A phenylalanine on a strand of the target, with several residues of the starting antibody gathered around it, was the landmark of this site. The target was a polymer-forming cytoskeletal protein from candidate division MSBL1, possibly a single domain of it, and the binder was an antibody Fv. All structures and outcomes here were predicted by a model, and none came from an experiment.

Target sequence: MGSEENKTVEYSGDVSGDYSGDFEVTVDFEKGRVEGTFRGGGFGIDVTGSVSDKGIKAEGSVMGQTVKISGKVSEDRSSIEGKWEVPRFGSGEWKGTKSQ

Starting design: VH: EVQLVESGAEVKKPGASVKVSCKASGYNLRGHLVHWVRQAPGQRLEWMGWILPRAGATKYSQKFQDRVTITRDTSASTAYMELSSLRSEDTAIYYCARLKEPKRRRGRRRYSNYFDYWGQGTLVTVSS VL: QSALTQPASVSGSPGQSITISCTGTSSDKRINDGVSWFQQHPGKAPKLMLYDVSIRPSGVSSRFSGSKSGNTASLTISGLQAEDEADYYCSSDAKDNVMVFGGGTKLTVL

Structure prediction before any mutation:
Amino acid sequence: MGSEENKTVEYSGDVSGDYSGDFEVTVDFEKGRVEGTFRGGGFGIDVTGSVSDKGIKAEGSVMGQTVKISGKVSEDRSSIEGKWEVPRFGSGEWKGTKSQ
Amino acid sequence: EVQLVESGAEVKKPGASVKVSCKASGYNLRGHLVHWVRQAPGQRLEWMGWILPRAGATKYSQKFQDRVTITRDTSASTAYMELSSLRSEDTAIYYCARLKEPKRRRGRRRYSNYFDYWGQGTLVTVSS
Amino acid sequence: QSALTQPASVSGSPGQSITISCTGTSSDKRINDGVSWFQQHPGKAPKLMLYDVSIRPSGVSSRFSGSKSGNTASLTISGLQAEDEADYYCSSDAKDNVMVFGGGTKLTVL
Repeated sequence: MGSEENKTVEYSGDVSGDYSGDFEVTVDFEKGRVEGTFRGGGFGIDVTGSVSDKGIKAEGSVMGQTVKISGKVSEDRSSIEGKWEVPRFGSGEWKGTKSQ
Repeated sequence: EVQLVESGAEVKKPGASVKVSCKASGYNLRGHLVHWVRQAPGQRLEWMGWILPRAGATKYSQKFQDRVTITRDTSASTAYMELSSLRSEDTAIYYCARLKEPKRRRGRRRYSNYFDYWGQGTLVTVSS
Repeated sequence: QSALTQPASVSGSPGQSITISCTGTSSDKRINDGVSWFQQHPGKAPKLMLYDVSIRPSGVSSRFSGSKSGNTASLTISGLQAEDEADYYCSSDAKDNVMVFGGGTKLTVL
């Protein structure tokens, strides 16, 4: 049970820029996977992707447009931040900390 | 204070078009959906469509998609709904509304600051 | 488009509680995505009373509560007052923000 808690970290925080909202993501550092939901502009968008030493990259879709999420995790894994982009809809930033 | 103010009542003949305006104040129009909803006398509310003003993206009800066009002018803080080929059954009150989309937040208490704002309604009468 | 079924009318006496139902079809689970309730007095715009099944916006009395069981959402008004006499509409909100309204329920306070 304790080793599974060390594998994954949940983050939540704020979405800003052309739209305001929030996000939740789960990062699996052993498998290098990211899953989550970003919210803003009246939409909730599920994203999936990867984490590596180069940072986070994830994607989702809204109204036929690819949502691109990029970012990085702090050295101690206490925080996460990055940028989001949706062609035709806008772009901005996201920033958060461990949930719970 | 958020307000949505619609244009005045209209009287139209069958076959004409009507364009109702919805001027927003107290927030940035660009970042929030504007919905259009109508209500004929004694009838239920009918959703017509929405616009996301920053992108100009729209979604229309299947019932209205052939006759409705929703637009905006972000510099004027205004959304518009145009309904063409009017018939007598289009006689109704037309509302614009801002409806913040509720999303569950994992592990968080929901905020009471979710809000719902409606224009005062625009009566459109279609008669010969 | 989905259909949402509400009773055409309900009635109650001052001080009583009443419940208004809103049922989706068996094949349409849109109520699982969220339900809002609107109050509308004659000649006025609708007013949001509940969203996301049970959440009250600021300024809405705690006499208004909501719940969901299966494919049926419910609005309960306790301590009925004369000003509660109005039309009530449920709506379901899909992920693409398409709205569907129920047929409405006329509440009469006797």

HC and LC mark the binder's heavy and light chains, each numbered sequentially, and residues without a prefix belong to the target. The landmark phenylalanine was F89, which met HC L52, HC A55 and HC A57 of CDR-H2. In the same loop, HC W50 lay against F43 and M63, while HC R54 formed a salt bridge with D18 and a hydrogen bond to the F89 backbone. LC N97 hydrogen-bonded to the G42 backbone. Each trial mutated the baseline, meaning the best design up to that point.

## Trial 1: HC L52S

HC L52S put a small hydroxyl side chain in place of the CDR-H2 leucine that rested against Y19 and F89. Predicted affinity after the mutation stood below that of the baseline. The model could not place the variant reliably on the target. Serine probably offered too little nonpolar surface to engage the two aromatic rings.

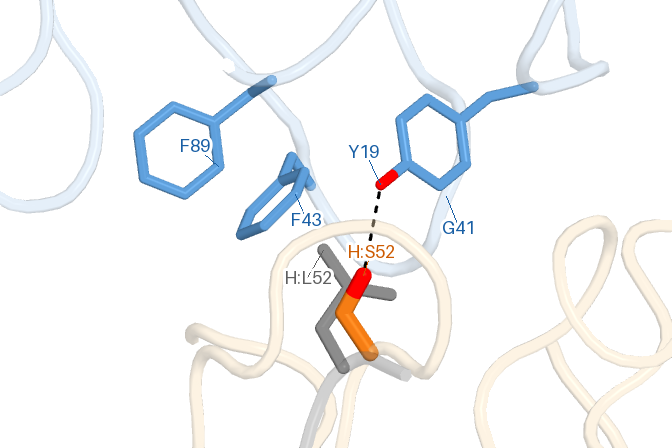
HC L52S beside target Y19, G41, F43 and F89, with the old side chain in gray, the new one in orange and target residues in blue. These views use one predicted model apiece and draw its polar contacts as dashes; the text goes by what most predictions agree on, which may be fewer bonds.

## Trial 2: HC L33V

HC L33V shortened a CDR-H1 leucine that only grazed G41. Under this mutation, computed affinity for the target went down, and no dependable binding arrangement emerged. So faint a contact did little to explain the loss. The longer leucine may have filled space near F43 or supported the neighboring binder loops.

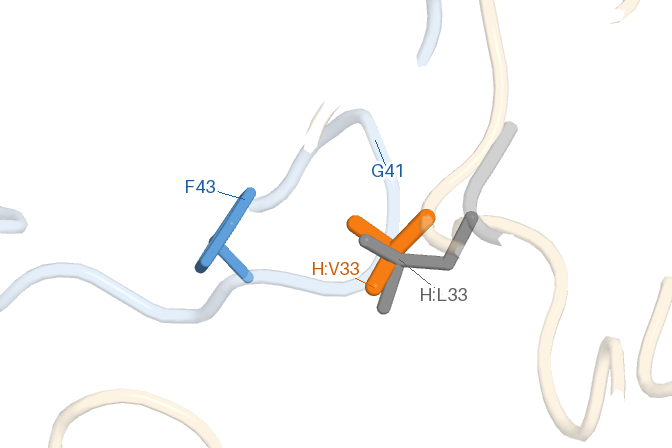
HC L33V with target G41 and F43.

## Trial 3: HC E101R and HC R106I

Two CDR-H3 mutations came together: HC E101R reversed a charge, and HC R106I exchanged a charged side chain for a hydrophobic one. Neither original residue had a stable target contact. In predicted binding, the advantage went to the baseline. The variant's placement was uncertain, and neither mutation could be singled out. One possibility was that another arginine fitted poorly in an already very basic loop near R39.

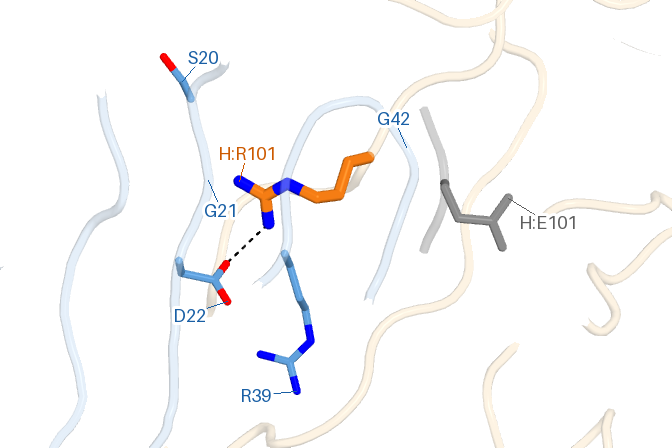
HC E101R with target S20, G21, D22, R39 and G42.

## Trial 4: HC L52Y

HC L52Y brought an aromatic ring to the position where leucine contacted Y19 and F89. Modelled affinity came out lower than the baseline's, with no well-defined complex. Taken with the serine result, this suggested a space fitted to leucine, which serine underfilled and a rigid tyrosine crowded.

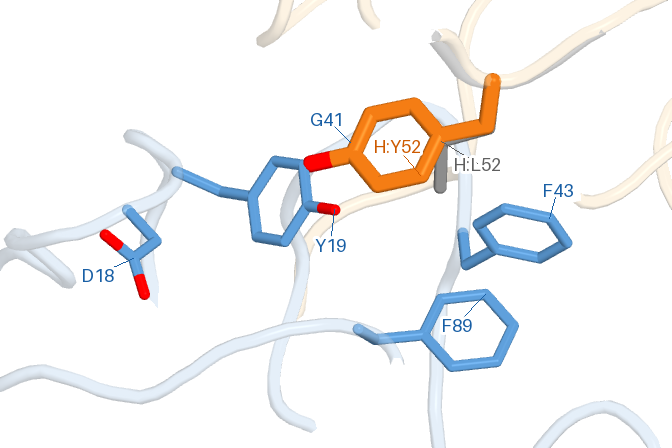
HC L52Y, with the variant laid onto the earlier design's pose, among target D18, Y19, G41, F43 and F89.

## Trial 5: HC V34M and HC A55P

HC V34M lengthened a CDR-H1 residue with no lasting target contact, and HC A55P replaced an alanine that sat against F89. With the pair, predicted affinity went up, and the variant became the baseline.

HC P55 kept the contact with F89, HC M34 stayed out of the interface, and HC R54 gained a hydrogen bond from its backbone to Y19. Proline may have steadied CDR-H2 while presenting its ring to the phenylalanine. Methionine could also have improved packing inside the antibody, so the credit remained with the pair.

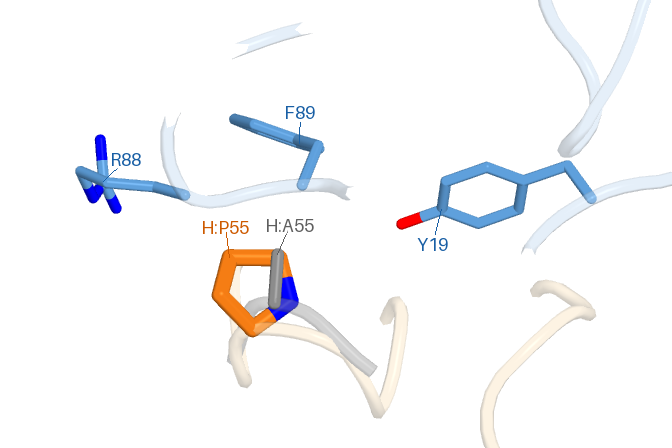
HC A55P with target Y19, R88 and F89.

## Trial 6: HC G31W

HC G31W placed the largest side chain at a CDR-H1 glycine that lightly brushed D18, Y19 and G41. The baseline held a large advantage in computed binding, and the model found no convincing placement for the variant. The loop probably ran too close to the target to admit an indole, or needed a backbone shape that glycine adopts more easily.

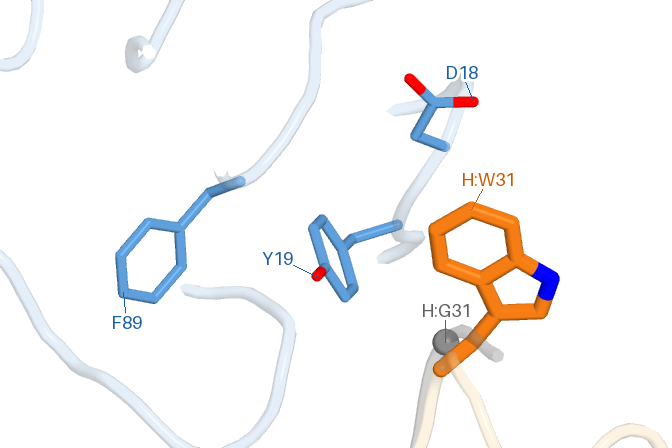
HC G31W with target D18, Y19 and F89.

## Trial 7: HC A57V

HC A57V enlarged a CDR-H2 alanine that, in the current baseline, leaned on M63. Predicted affinity after the mutation stood above that of the baseline, and the valine was carried forward. The binder shifted on the target, and HC V57 contacted F89 instead. Its branched side chain likely added nonpolar cover to the ring, alongside HC L52 and HC P55.

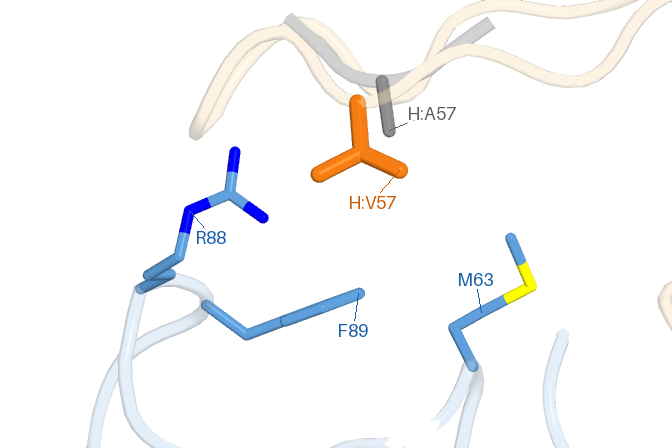
HC A57V with target M63, R88 and F89.

## Trial 8: HC unchanged, LC N97Y

LC N97Y replaced the CDR-L3 asparagine that hydrogen-bonded to the G42 backbone. Under this mutation, expected affinity fell sharply, and the complex was no longer predicted with confidence. Glycine leaves its backbone accessible to a short amide. Tyrosine probably could not reproduce that bond and was too bulky for so close an approach.

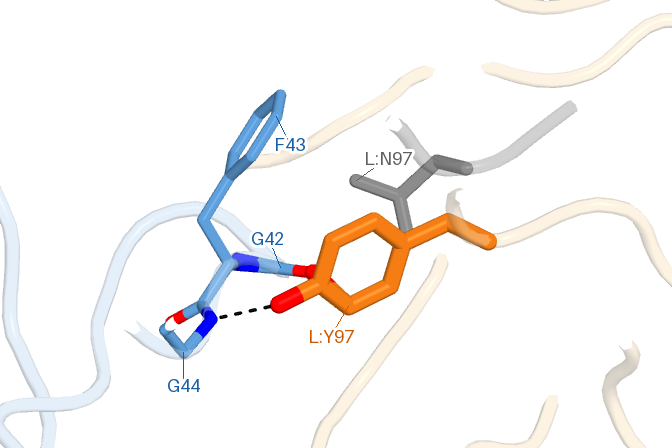
LC N97Y with target G42, F43 and G44.

## Trial 9: HC Y111N

HC Y111N removed a CDR-H3 ring that lay against R39. In modelled binding, the variant and the baseline roughly tied, so tyrosine was retained. The asparagine made no persistent target contact. Although aromatic rings often pair well with arginine, this pairing appeared to contribute little.

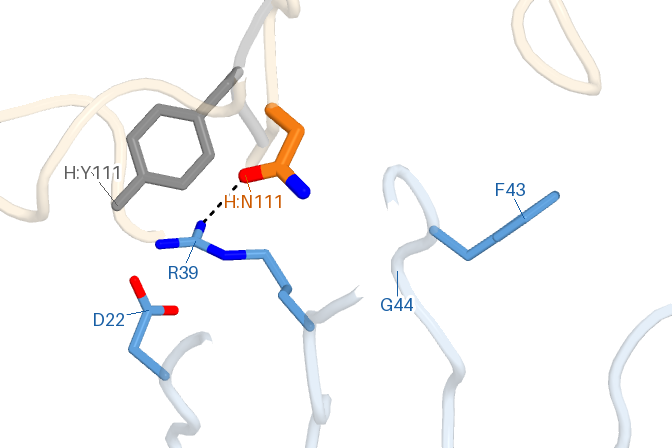
HC Y111N with target D22, R39, F43 and G44.

## Trial 10: HC R109K and HC R110D

In CDR-H3, HC R109K altered an arginine that skimmed R39, and HC R110D reversed the charge of one with no regular target contact. Predicted affinity stayed about level with that of the baseline, and neither mutation was kept. The binder repositioned, with neither new residue holding a contact. This stretch probably faced mostly solvent, where its charge mattered little.

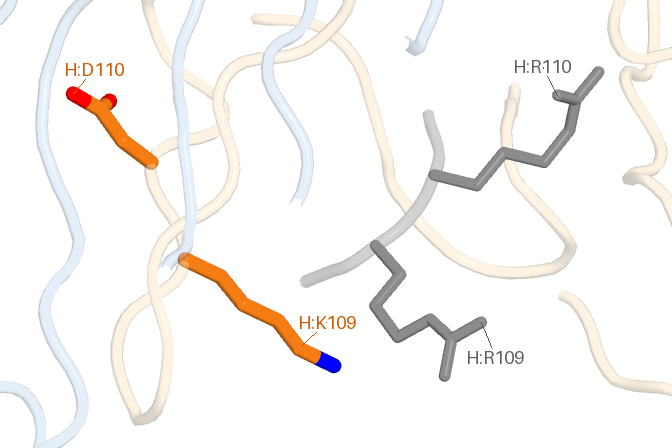
HC R109K and HC R110D, with the old binder laid onto the new pose and no target residue near enough to be drawn.

## Trial 11: HC P55F

HC P55F substituted a large aromatic side chain for the CDR-H2 proline nestled against R88 and F89. Computed affinity dropped steeply, and the variant had no reliable docking position. Both alanine and proline had been accommodated here, which pointed to a need for compactness. Phenylalanine likely collided with the target, and it also gave up proline's restraint on the backbone.

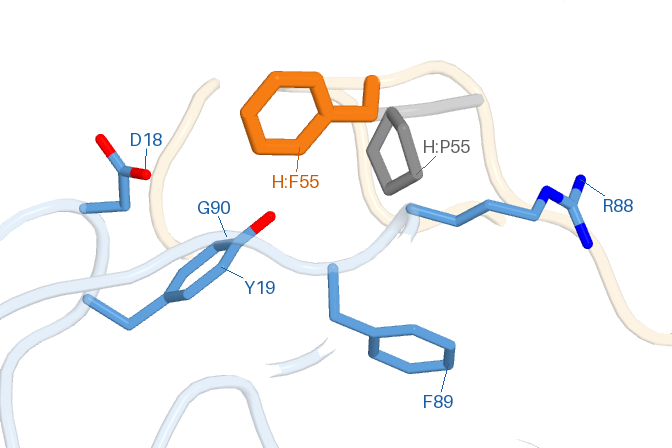
HC P55F with target D18, Y19, R88, F89 and G90.

## Trial 12: HC R30H

HC R30H changed a CDR-H1 arginine in marginal contact with Y19. The comparison of predicted binding favored the baseline. Histidine made glancing contacts with D18 and Y19, but the binder moved and HC R54 lost its hydrogen bond to the F89 backbone. The cost may have come from that disturbance, or from having less positive charge near the acidic D18.

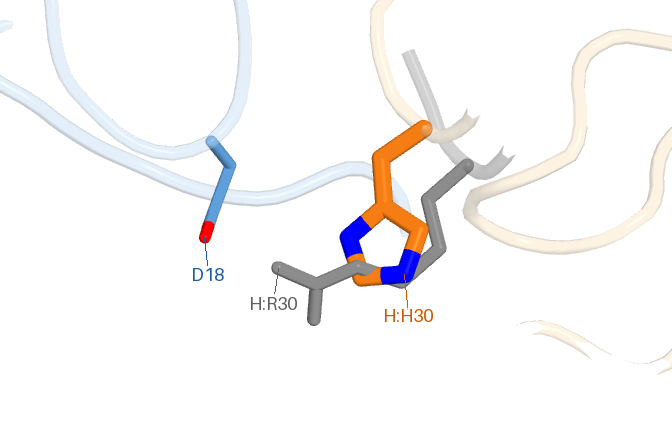
HC R30H with target D18.

## Trial 13: HC R106W

HC R106W replaced a CDR-H3 arginine that just reached S12 and E24. Modelled affinity was about the same as the baseline's, and arginine stayed. Tryptophan retained only a faint contact with S12. The position seemed peripheral in this baseline. That hinted that HC E101R had caused the loss in trial 3, although isoleucine was never tested alone.

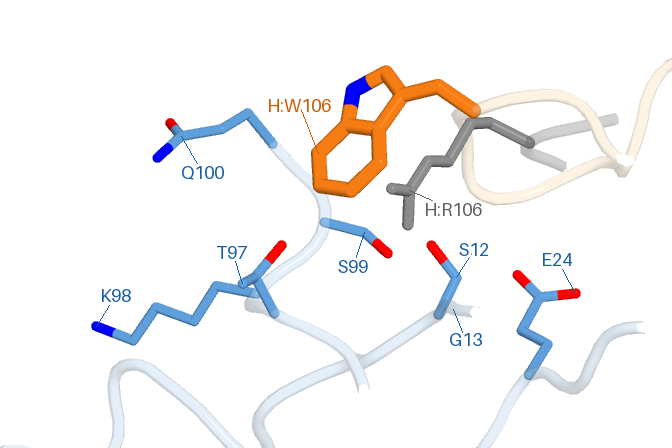
HC R106W with target S12, G13, E24, T97, K98, S99 and Q100.

## Trial 14: HC L52P and HC R54Q

HC L52P and HC R54Q changed CDR-H2 together. The leucine contacted Y19 and F89. The arginine lay against D18 and formed a salt bridge with it, hydrogen-bonded to the F89 backbone, and used its own backbone to bond to Y19.

Under the two mutations, predicted affinity went down heavily, and the model could not settle on a complex. Glutamine could not form the salt bridge, while proline lacked leucine's reach and may have distorted the loop. Their shares of the loss could not be separated.

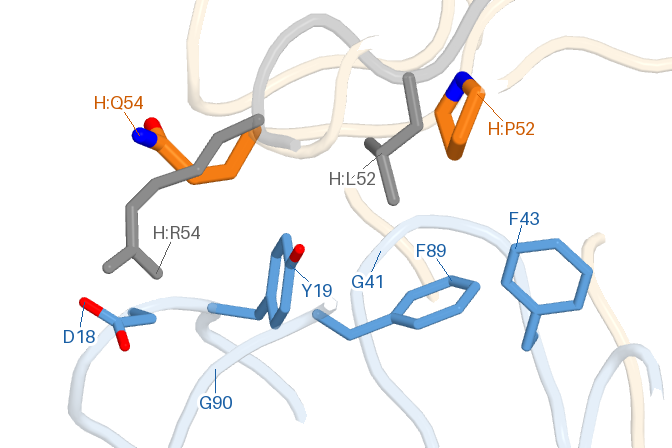
HC R54Q and HC L52P, with the variant laid onto the earlier design's pose, among target D18, Y19, G41, F43, F89 and G90.

## Trial 15: HC E101Q

HC E101Q swapped a carboxylate for an amide at a CDR-H3 position that now loosely touched S20, G41 and G42. In computed binding, the variant won by a wide margin and became the baseline.

HC Q101 fitted against G40 and G42 and hydrogen-bonded to the backbones of G40, G42 and F43. HC L33 gained contact with F43, and the backbones of HC P102 and HC R104 bonded to R39 and D22, respectively. HC R54 gave up its packing against D18 and its bond to the F89 backbone.

An amide both donates and accepts hydrogen bonds, so it probably matched this exposed backbone without burying a charge. Glutamate could not donate, and the arginine of trial 3 was longer and still charged.

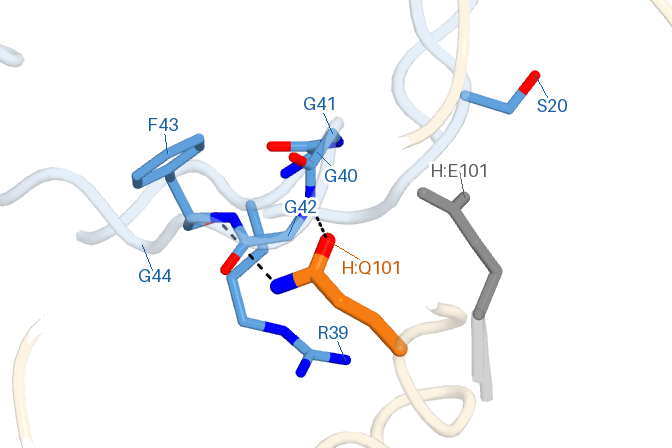
HC E101Q with target S20, R39, G40, G41, G42, F43 and G44.

## The resulting design

The best design overall carried HC V34M, HC A55P, HC A57V and HC E101Q. It was predicted to bind far better than the start, with a confidently modelled interface.

Final design: VH: EVQLVESGAEVKKPGASVKVSCKASGYNLRGHLMHWVRQAPGQRLEWMGWILPRPGVTKYSQKFQDRVTITRDTSASTAYMELSSLRSEDTAIYYCARLKQPKRRRGRRRYSNYFDYWGQGTLVTVSS VL: QSALTQPASVSGSPGQSITISCTGTSSDKRINDGVSWFQQHPGKAPKLMLYDVSIRPSGVSSRFSGSKSGNTASLTISGLQAEDEADYYCSSDAKDNVMVFGGGTKLTVL

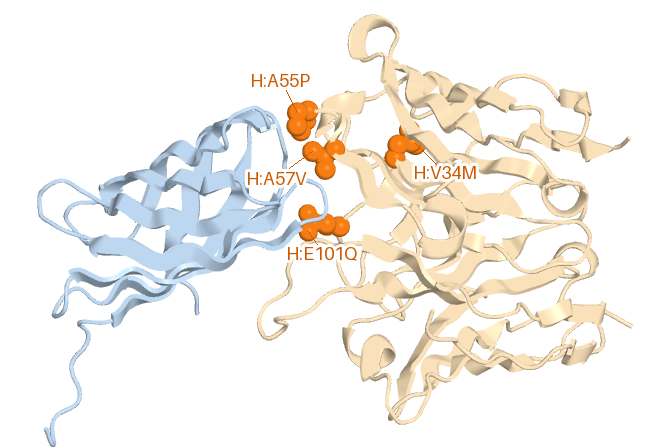
The whole final complex, with the target in pale blue, the binder in pale orange and side chains that differ from the start as orange spheres.

## What the target wanted

The predictions favored closely fitted nonpolar residues around the target's aromatic rings. F89 was covered by HC L52, the compact HC P55 and the branched HC V57, with HC L52 also meeting Y19. F43 was met by HC L33 and HC W50, though the tryptophan was never varied.

Along the backbone from G40 to F43, the predictions favored neutral amides at HC Q101 and LC N97. HC N113, which went untested, also bonded to G42. Arginines paired with the acidic residues, HC R54 with D18 and HC R104 with E24, but neither was tested alone. HC positions 106 and 109 to 111 tolerated the changes of trials 9, 10 and 13, all made before HC E101Q added contacts along CDR-H3.

The predictions argued against large aromatics at HC 31, HC 52, HC 55 and LC 97, against shortening HC L33 or HC L52, and against a charge at HC 101. They also favored keeping HC G31 and HC R30, where substitutions were costly even though the original residues made only light contact.